Side-chain swaps in an antibody against ThiS

The surface covered by this antibody Fv was a largely hydrophobic patch of β-strand on ThiS, a sulfur carrier protein from Betaproteobacteria. Loops and charged side chains bordered the patch, and one strand led into the C-terminal tail.

Target sequence: MTPPPPEATVHFNDHPLPCPEGLTLAALLEQQGVNPARVATALNARFVPREARAQTPLRAGDVVVTFEAIVGG

Starting antibody: VH: EVQLVQSGAEVKKPGSSVKVSCKASGYSFSGSAISWVRQAPGQGLEWMGEILVKYDLIYYAQKFQGRVTITADESTSTAYMELSSLRSEDTAVYYCARRDVHGPSPAYWGQGTLVTVSS VL: NFMLTQPHSVSESPGKTVTISCTRSSGNIEIAGVQWYQQRPGSAPTTVIYRNKNRASGVPDRFSGSIDSSSNSASLTISGLKTEDEADYYCQSFDLDTARAVFGGGTKLTVL

A model of the two together, with the target as the first chain:
């Protein structure tokens, strides 16, 4: 019996999370309870506009970073 | 106590480059967002760019894209800003400022570095 | 891609109240958030207000921040004015789509 392939994961602020087929950046933020209106996001070191998040698919190995901007630190 | 100590004043000729350092202490350097802001004499504050140290995520104001390079060295807890192709209008005080990457916190500012560009 | 507009100067007498406005040209200022910085002559800026209305440590409670959503503006209000409050004040907000920050032009507060 061959070992199963590694689970597909994404990194969300250094946390590995499952990456099922069809997962989008918008869906990831919703699942993590992040207020999407109040954060900026980068996917693989490129910023993704808020309006593009729902059309941005995630793949295994993707790195997502969220941050509140310079606001209030 | 968060402290940011910047390198000393510099006098530069037009066409040259300057590299300003910002040494941080009193907090986790890797969890920092370090911004660079300049202020020409008698003028307001102008944001230049920022690095999120842990992620090596670097981004710039459009005005400075192509002329500014921001880096960080975790081993020395020091951030750097290099501005190339200097002109007289680049004469300014250059500040670094630090905040937590993921939490709301107030920015803490370095003391500033005067860069004078003259022939 | 937006501007923050502040009055060039304001003045008021000691003990009185002053309000400094900051109007954002596009994008919701309350959601994007606003910081306020104080810069005394010859000194580095210091944070007064962050994330709309939180006072930084050591800032007196006579400093307050507020948002007017209908005009897409923020205000810094300083009550009980003291001569030591004489400084330049900058608002700052950012673009949530690119993480770029923008400063207002600054307001010189004179305490007469």
């Amino acid at each position: 019996m061959t070992p199963p392939p590694p689970e597909a994961t994404v990194h969300f602020n250094d946390h590995p999370l499952p990456c099922p087929e069809g997962l989008t950046l918008a869906a990831l933020l919703e699942q993590q309870g992040v207020n999407p209106a109040r954060v900026a996001t980068a996917l693989n070191a490129r910023f993704v506009p808020r309006e593009a998040r729902a059309q941005t698919p995630l793949r295994a190995g993707d790195v997502v970073v969220t941050f509140e901007a310079i606001v209030g630190g | 106590e968060v402290q940011l100590v910047q390198s000393g004043a510099e006098v530069k000729k037009p066409g040259s480059s300057v590299k300003v350092s910002c040494k941080a202490s009193g907090y986790s350097f890797s969890g920092s967002a370090i911004s660079w802001v300049r202020q020409a004499p008698g003028q307001g504050l102008e944001w230049m760019g920022e690095i999120l140290v842990k992620y090596d995520l670097i981004y710039y104001a459009q005005k400075f894209q192509g002329r500014v390079t921001i880096t960080a060295d975790e081993s020395t807890s020091t951030a750097y800003m290099e501005l190339s192709s200097l002109r007289s209008e680049d004469t300014a005080v250059y500040y670094c400022a630090r905040r937590d990457v993921h939490g709301p916190s107030p920015a803490y500012w370095g003391q500033g570095t005067l860069v004078t560009v003259s022939s | 891609n937006f501007m923050l507009t502040q009055p060039h100067s304001v003045s008021e007498s000691p003990g009185k109240t002053v309000t400094i406005s900051c109007t954002r040209s596009s994008g919701n200022i309350e959601i994007a958030g606003v910081q306020w910085y104080q810069q005394r002559p010859g000194s580095a800026p210091t944070t007064v207000i962050y994330r709309n209305k939180n006072r930084a440590s050591g800032v007196p409670d006579r400093f307050s921040g507020s948002i007017d959503s209908s005009s897409n503006s923020a205000s810094l209000t300083i009550s009980g004015l003291k001569t030591e409050d004489e400084a330049d004040y900058y608002c700052q907000s950012f673009d949530l789509d690119t993480a770029r920050a923008v400063f207002g032009g600054g307001t010189k507060l004179t305490v007469l």

All structures were computed, and each gain or loss in binding reflects how a structure prediction model rated that variant's interface, not a measurement. Heavy- and light-chain residues carry the prefixes H: and L:, and target residues have none. Numbering runs sequentially along each chain and follows no antibody scheme.

The first design carried L:Q35F in CDR-L1, where the glutamine had no steady contact with ThiS. The result was a predicted loss, and the starting antibody was retained. The variant could not be placed reliably on the target, so no contact explained the loss.

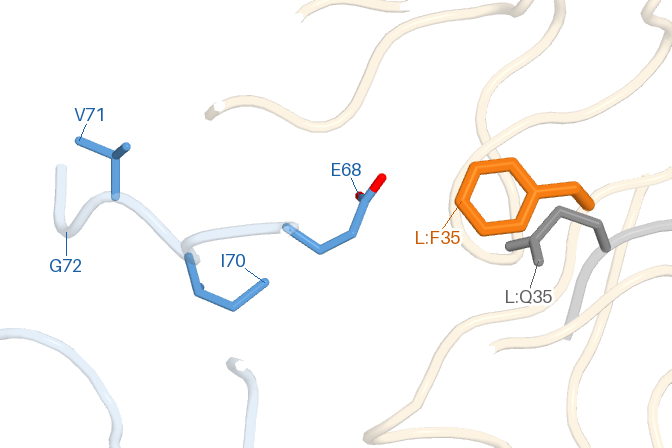
The L:Q35F swap, with the old side chain in gray, the new one in orange, and target residues Glu68, Ile70, Val71 and Gly72 in blue. In every panel, a dashed line is a polar contact in that particular model; the text goes by what most predictions agree on, which may be fewer bonds.

In the same loop, L:I31N replaced an isoleucine that lay against Arg38. A large predicted gain made this the best design so far. L:Asn31 touched both Ala37 and Arg38 and formed a hydrogen bond to the arginine. An amide probably suited this charged edge better than a hydrocarbon did, even though some heavy-chain contacts with Asp14 and Phe67 lapsed.

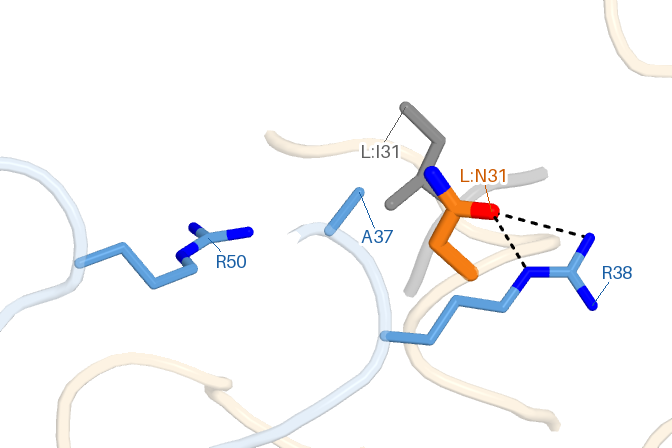
L:I31N beside Ala37, Arg38 and Arg50.

The next design paired H:L57I with L:F94L. H:Leu57 in CDR-H2 had covered Ala42, Ala45, Phe47 and Val65, while L:Phe94 in CDR-L3 had rested on Phe67. Together the swaps gave a predicted gain, and both were carried forward. H:Ile57 kept all those partners but Ala42, and L:Leu94 only grazed Phe67, which now met H:Ala33, H:Glu50 and H:Leu52. The heavy chain may have settled more closely around that ring, but neither swap could be credited alone.

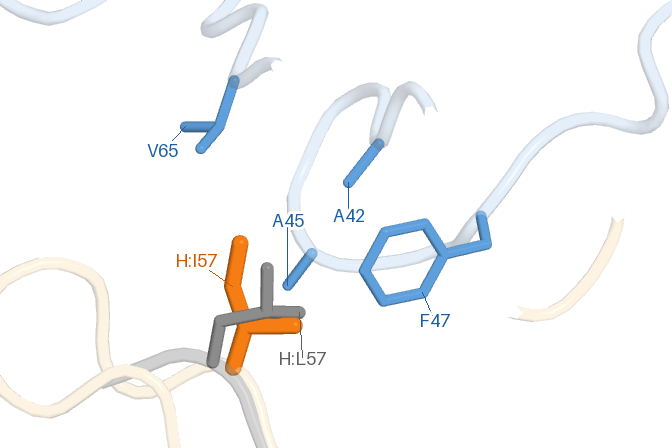
H:L57I among Ala42, Ala45, Phe47 and Val65.

In CDR-H3, H:R99H put a histidine in place of an arginine that leaned on Phe67. The predicted loss was large, and the arginine stayed. No dependable binding arrangement emerged, perhaps because histidine is shorter and mostly uncharged.

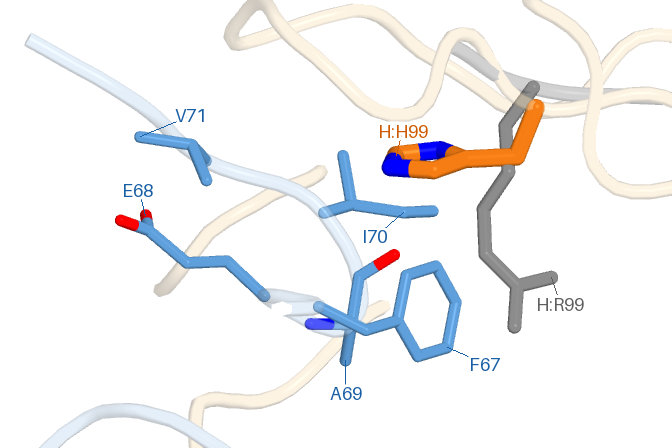
H:R99H overlaid on the earlier design's pose, near Phe67 through Val71.

H:R99W offered Phe67 a broad aromatic ring in place of the same arginine. This too brought a large predicted loss and was dropped. The complex was again uncertain, suggesting that bulk could not substitute for arginine's flexibility, charge or hydrogen bonding.

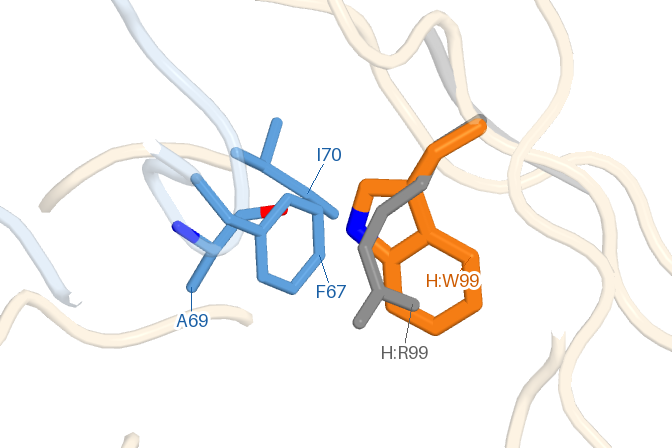
H:R99W overlaid on the earlier design's pose, with Phe67, Ala69 and Ile70.

Farther along CDR-H3, H:P104R replaced a proline that just brushed Val71. The design was set aside after a large predicted loss. The arginine found no steady partner, and H:Ala33 and H:Glu50 left Phe67, although H:Tyr55 and H:Tyr59 added contacts. Because proline restricts the backbone, it may have mattered mainly for the shape of the loop.

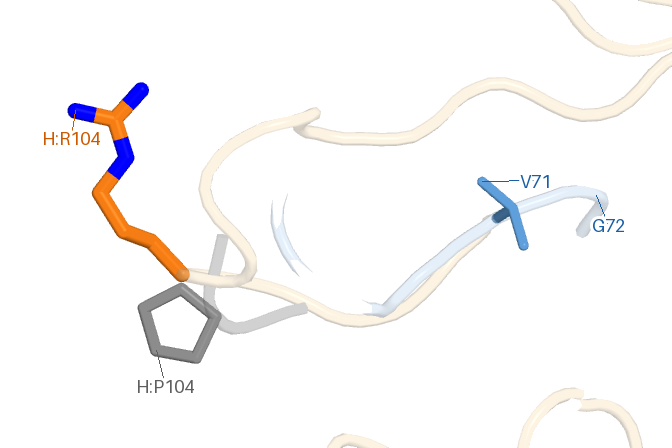
H:P104R near Val71 and Gly72.

Another design combined H:D100L and L:R51K. H:Asp100 had scarcely reached Phe67, and L:Arg51 in CDR-L2 had touched Ile70 while sitting near the like charge of Arg38. Predicted binding was about the same, and neither swap was kept. The leucine made no lasting contact, while the lysine stayed on Ile70 and hydrogen-bonded to the Val71 backbone. Both swaps may have been harmless, or their effects may have cancelled.

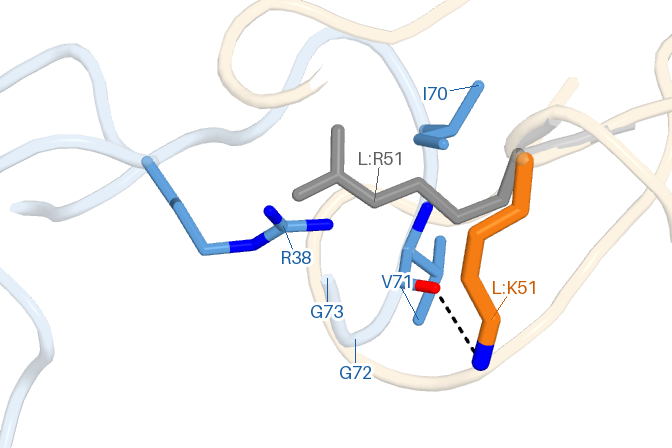
L:R51K with Arg38 and Ile70 through Gly73.

H:Y59G removed a CDR-H2 side chain that lay against Phe47. A predicted loss followed, so the tyrosine remained. Glycine hardly reached Phe47, the antibody shifted, and H:Ala33 and H:Glu50 lost their hold on Phe67. New light-chain contacts with Ala40 and Glu68 apparently did not make up for the missing packing.

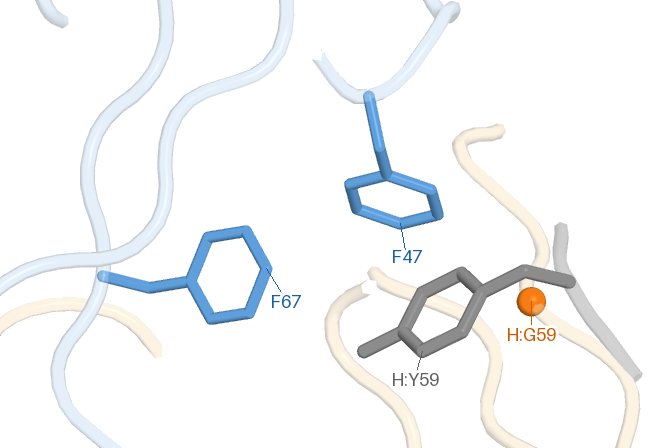
H:Y59G beside Phe47 and Phe67.

H:Y59M exchanged the same tyrosine on Phe47 for methionine. There was no clear predicted gain or loss, and the best design so far stood. Methionine preserved the contact, and L:Leu94 closed onto Phe67. Taken with the glycine result, this suggested that the position needed hydrophobic bulk but not necessarily a ring.

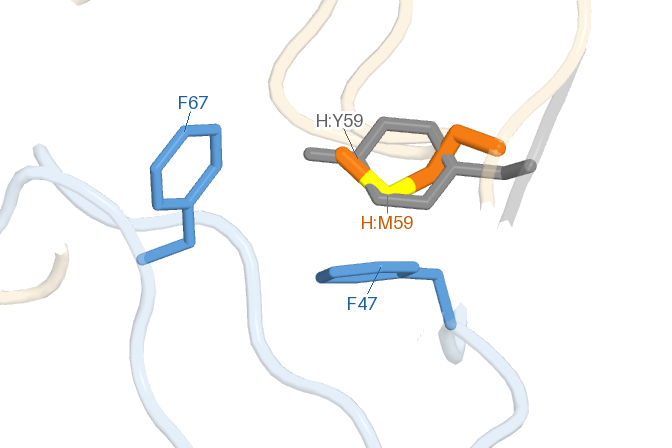
H:Y59M beside Phe47 and Phe67.

In CDR-L3, L:A99P replaced an alanine that also touched Phe47. It produced a predicted gain and became the best design so far. The proline nestled among Ala40, Phe47, Phe67 and Ile70, and the antibody shifted on the target. H:Ala33 and H:Glu50 left Phe67, while H:Ser35 met Val71 and the framework residue H:Trp47 met Ile70 and Val71. The compact, rigid ring probably filled the hydrophobic patch better and favored an orientation that enclosed more of the tail.

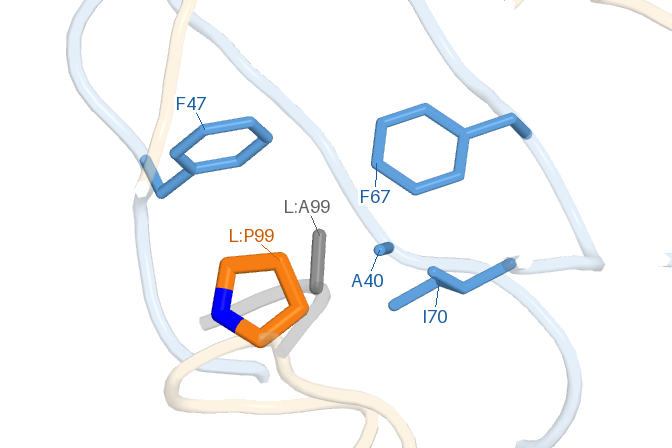
L:A99P among Ala40, Phe47, Phe67 and Ile70.

On this new background, L:L96Q altered a leucine that spanned Arg38, Val39, Ala40 and Arg50. The prediction was essentially unchanged, and leucine was retained. Glutamine still touched Val39 and Arg50 and added a hydrogen bond to the Ala37 backbone, which may have offset the contacts lost here and elsewhere.

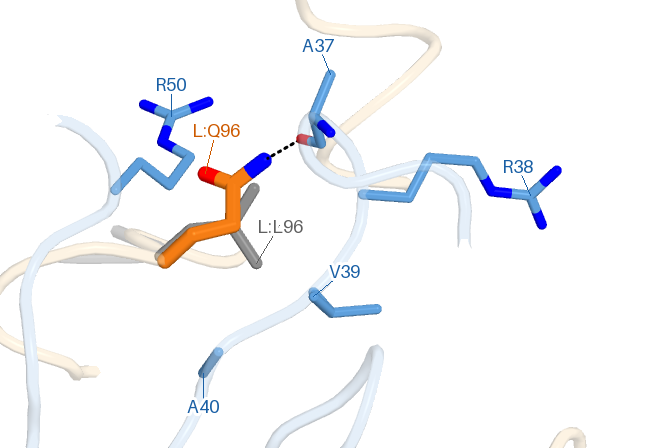
L:L96Q with Ala37 through Ala40 and Arg50.

L:R51T shortened the CDR-L2 arginine, which was still near Arg38 but now lay against Glu68 and hydrogen-bonded to its backbone. The swap caused a large predicted loss and was discarded. Threonine merely skimmed Gly73. Since lysine had been tolerated in an earlier paired swap, a long, positive side chain able to reach the tail seemed to matter more than relief from the neighboring charge.

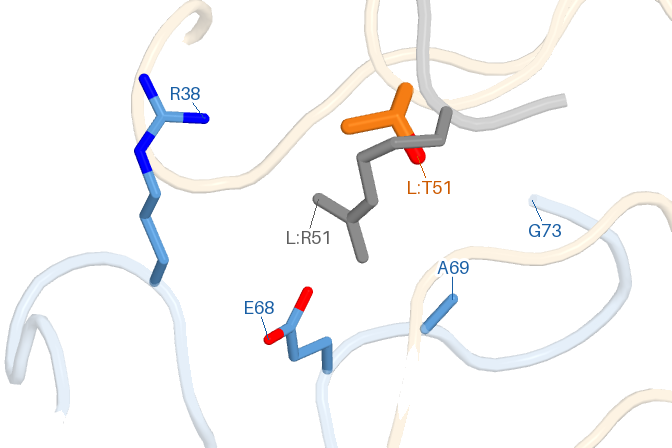
L:R51T with Arg38, Glu68, Ala69 and Gly73.

H:R99V and L:L96M were then made together. By now H:Arg99 ran along Ala69, Ile70, Val71 and Gly72 and hydrogen-bonded to the Ala69 backbone, while L:Leu96 covered Arg38 through Ala40 and Arg50. A large predicted loss ruled out the pair. The model found no convincing placement for the antibody. The earlier swaps of H:Arg99 made valine the likelier cause, although methionine was not tested alone.

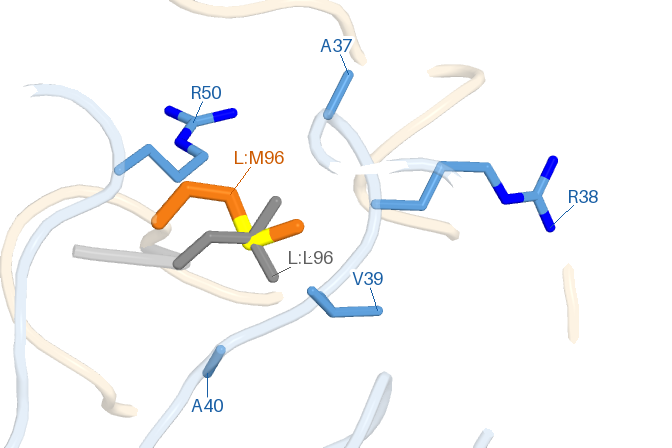
L:L96M overlaid on the earlier design's pose, near Ala37 through Ala40 and Arg50.

H:P106L changed a CDR-H3 proline in glancing contact with Gly72. Here the predicted loss was also large, and the proline was kept. Leucine made no steady contact, H:Trp47 parted from Ile70 and Val71, and H:Glu50 lost a hydrogen bond to the Val71 backbone. This proline, too, probably acted by shaping the loop.

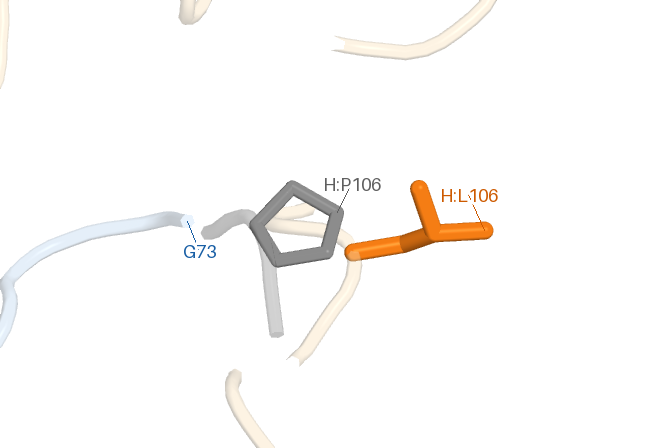
H:P106L near Gly73.

The following design joined H:R98G with H:H102L. H:Arg98 had only brushed Val71, whereas H:His102 had rested on Asn13 and hydrogen-bonded to the Thr66 backbone. The pair showed a predicted loss and was not adopted. Leucine still touched Asn13, but its side chain could not form the hydrogen bond, and glycine may have loosened the base of the loop. Either change could have been responsible.

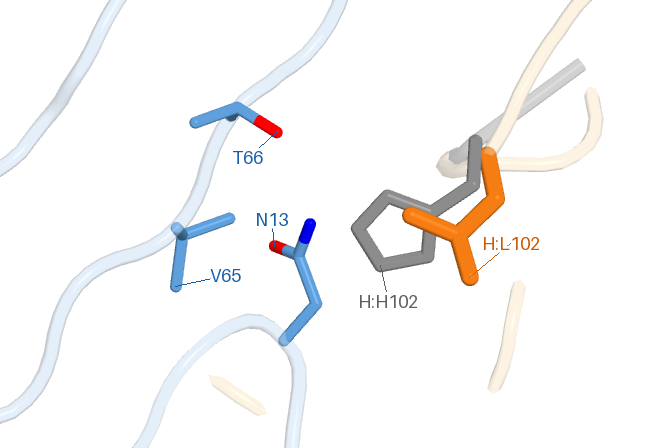
H:H102L with Asn13, Val65 and Thr66.

In CDR-H2, H:Y55L replaced a tyrosine that lay across Asp14 and Val65 and hydrogen-bonded to the aspartate. The outcome was a large predicted loss, leaving the best design so far in place. The variant's structure was too uncertain to read, but leucine plausibly fell short because it had no hydroxyl for Asp14 and less reach toward Val65.

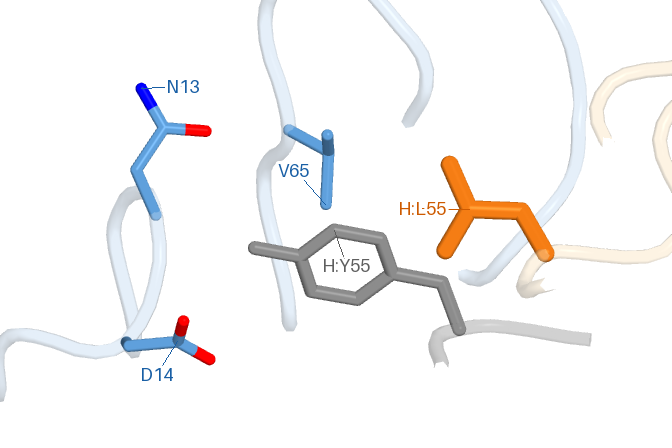
H:Y55L overlaid on the earlier design's pose, with Asn13, Asp14 and Val65.

L:Q92I replaced a CDR-L3 glutamine that hydrogen-bonded to the Ile70 backbone. It led to a large predicted loss and was not kept. Isoleucine touched Val71 and L:Tyr37 engaged Gly72, but the glutamine's bond disappeared, as did those from H:Glu50 and H:Arg99 to the tail backbone. The new contacts were apparently a poor exchange for that polar network.

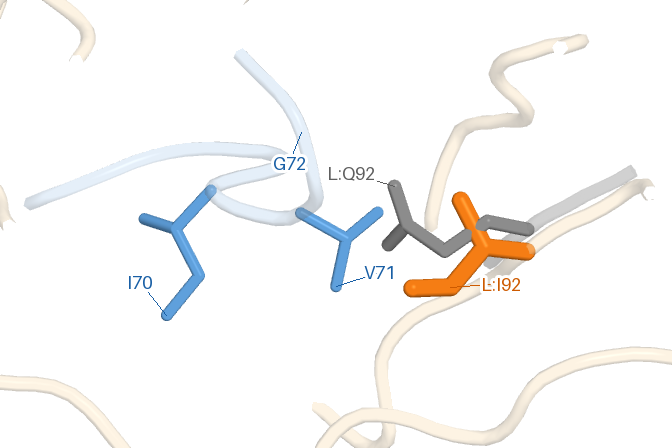
L:Q92I beside Ile70, Val71 and Gly72.

The best design overall carried H:L57I, L:I31N, L:F94L and L:A99P, which together gave a large predicted gain over the start and a confidently modelled interface.

Final antibody: VH: EVQLVQSGAEVKKPGSSVKVSCKASGYSFSGSAISWVRQAPGQGLEWMGEILVKYDIIYYAQKFQGRVTITADESTSTAYMELSSLRSEDTAVYYCARRDVHGPSPAYWGQGTLVTVSS VL: NFMLTQPHSVSESPGKTVTISCTRSSGNIENAGVQWYQQRPGSAPTTVIYRNKNRASGVPDRFSGSIDSSSNSASLTISGLKTEDEADYYCQSLDLDTPRAVFGGGTKLTVL

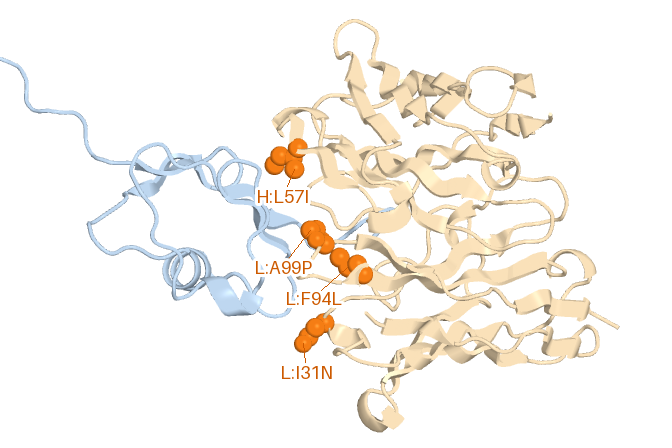
The final complex, with ThiS in pale blue, the antibody in pale orange and the side chains that differ from the start as orange spheres.

At the center of this site, the predictions favored close hydrophobic packing around Phe47, Val65 and Phe67. It came from H:Leu52, H:Ile57, a compact proline at L:99 and a substantial side chain, tyrosine or methionine, at H:59. At the rim they favored side chains with polar groups: L:Asn31 beside Arg38, H:Tyr55 at Asp14 and probably H:His102 at the Thr66 backbone. Either leucine or glutamine served at L:96. Salt bridges from H:Lys54 to Asp14 and from L:Asp97 to Arg50 were present in the model but were never varied.

Along the tail, the predictions favored nonpolar surfaces such as H:Trp47 against Ile70 and Val71, together with long hydrogen-bond donors that reached the backbone, namely H:Arg99, L:Arg51 and L:Gln92. They disfavored making those donors shorter or hydrophobic, putting a bulky ring at L:35, stripping the side chain from H:59, and replacing H:Pro104 or H:Pro106, however little those prolines touched the target.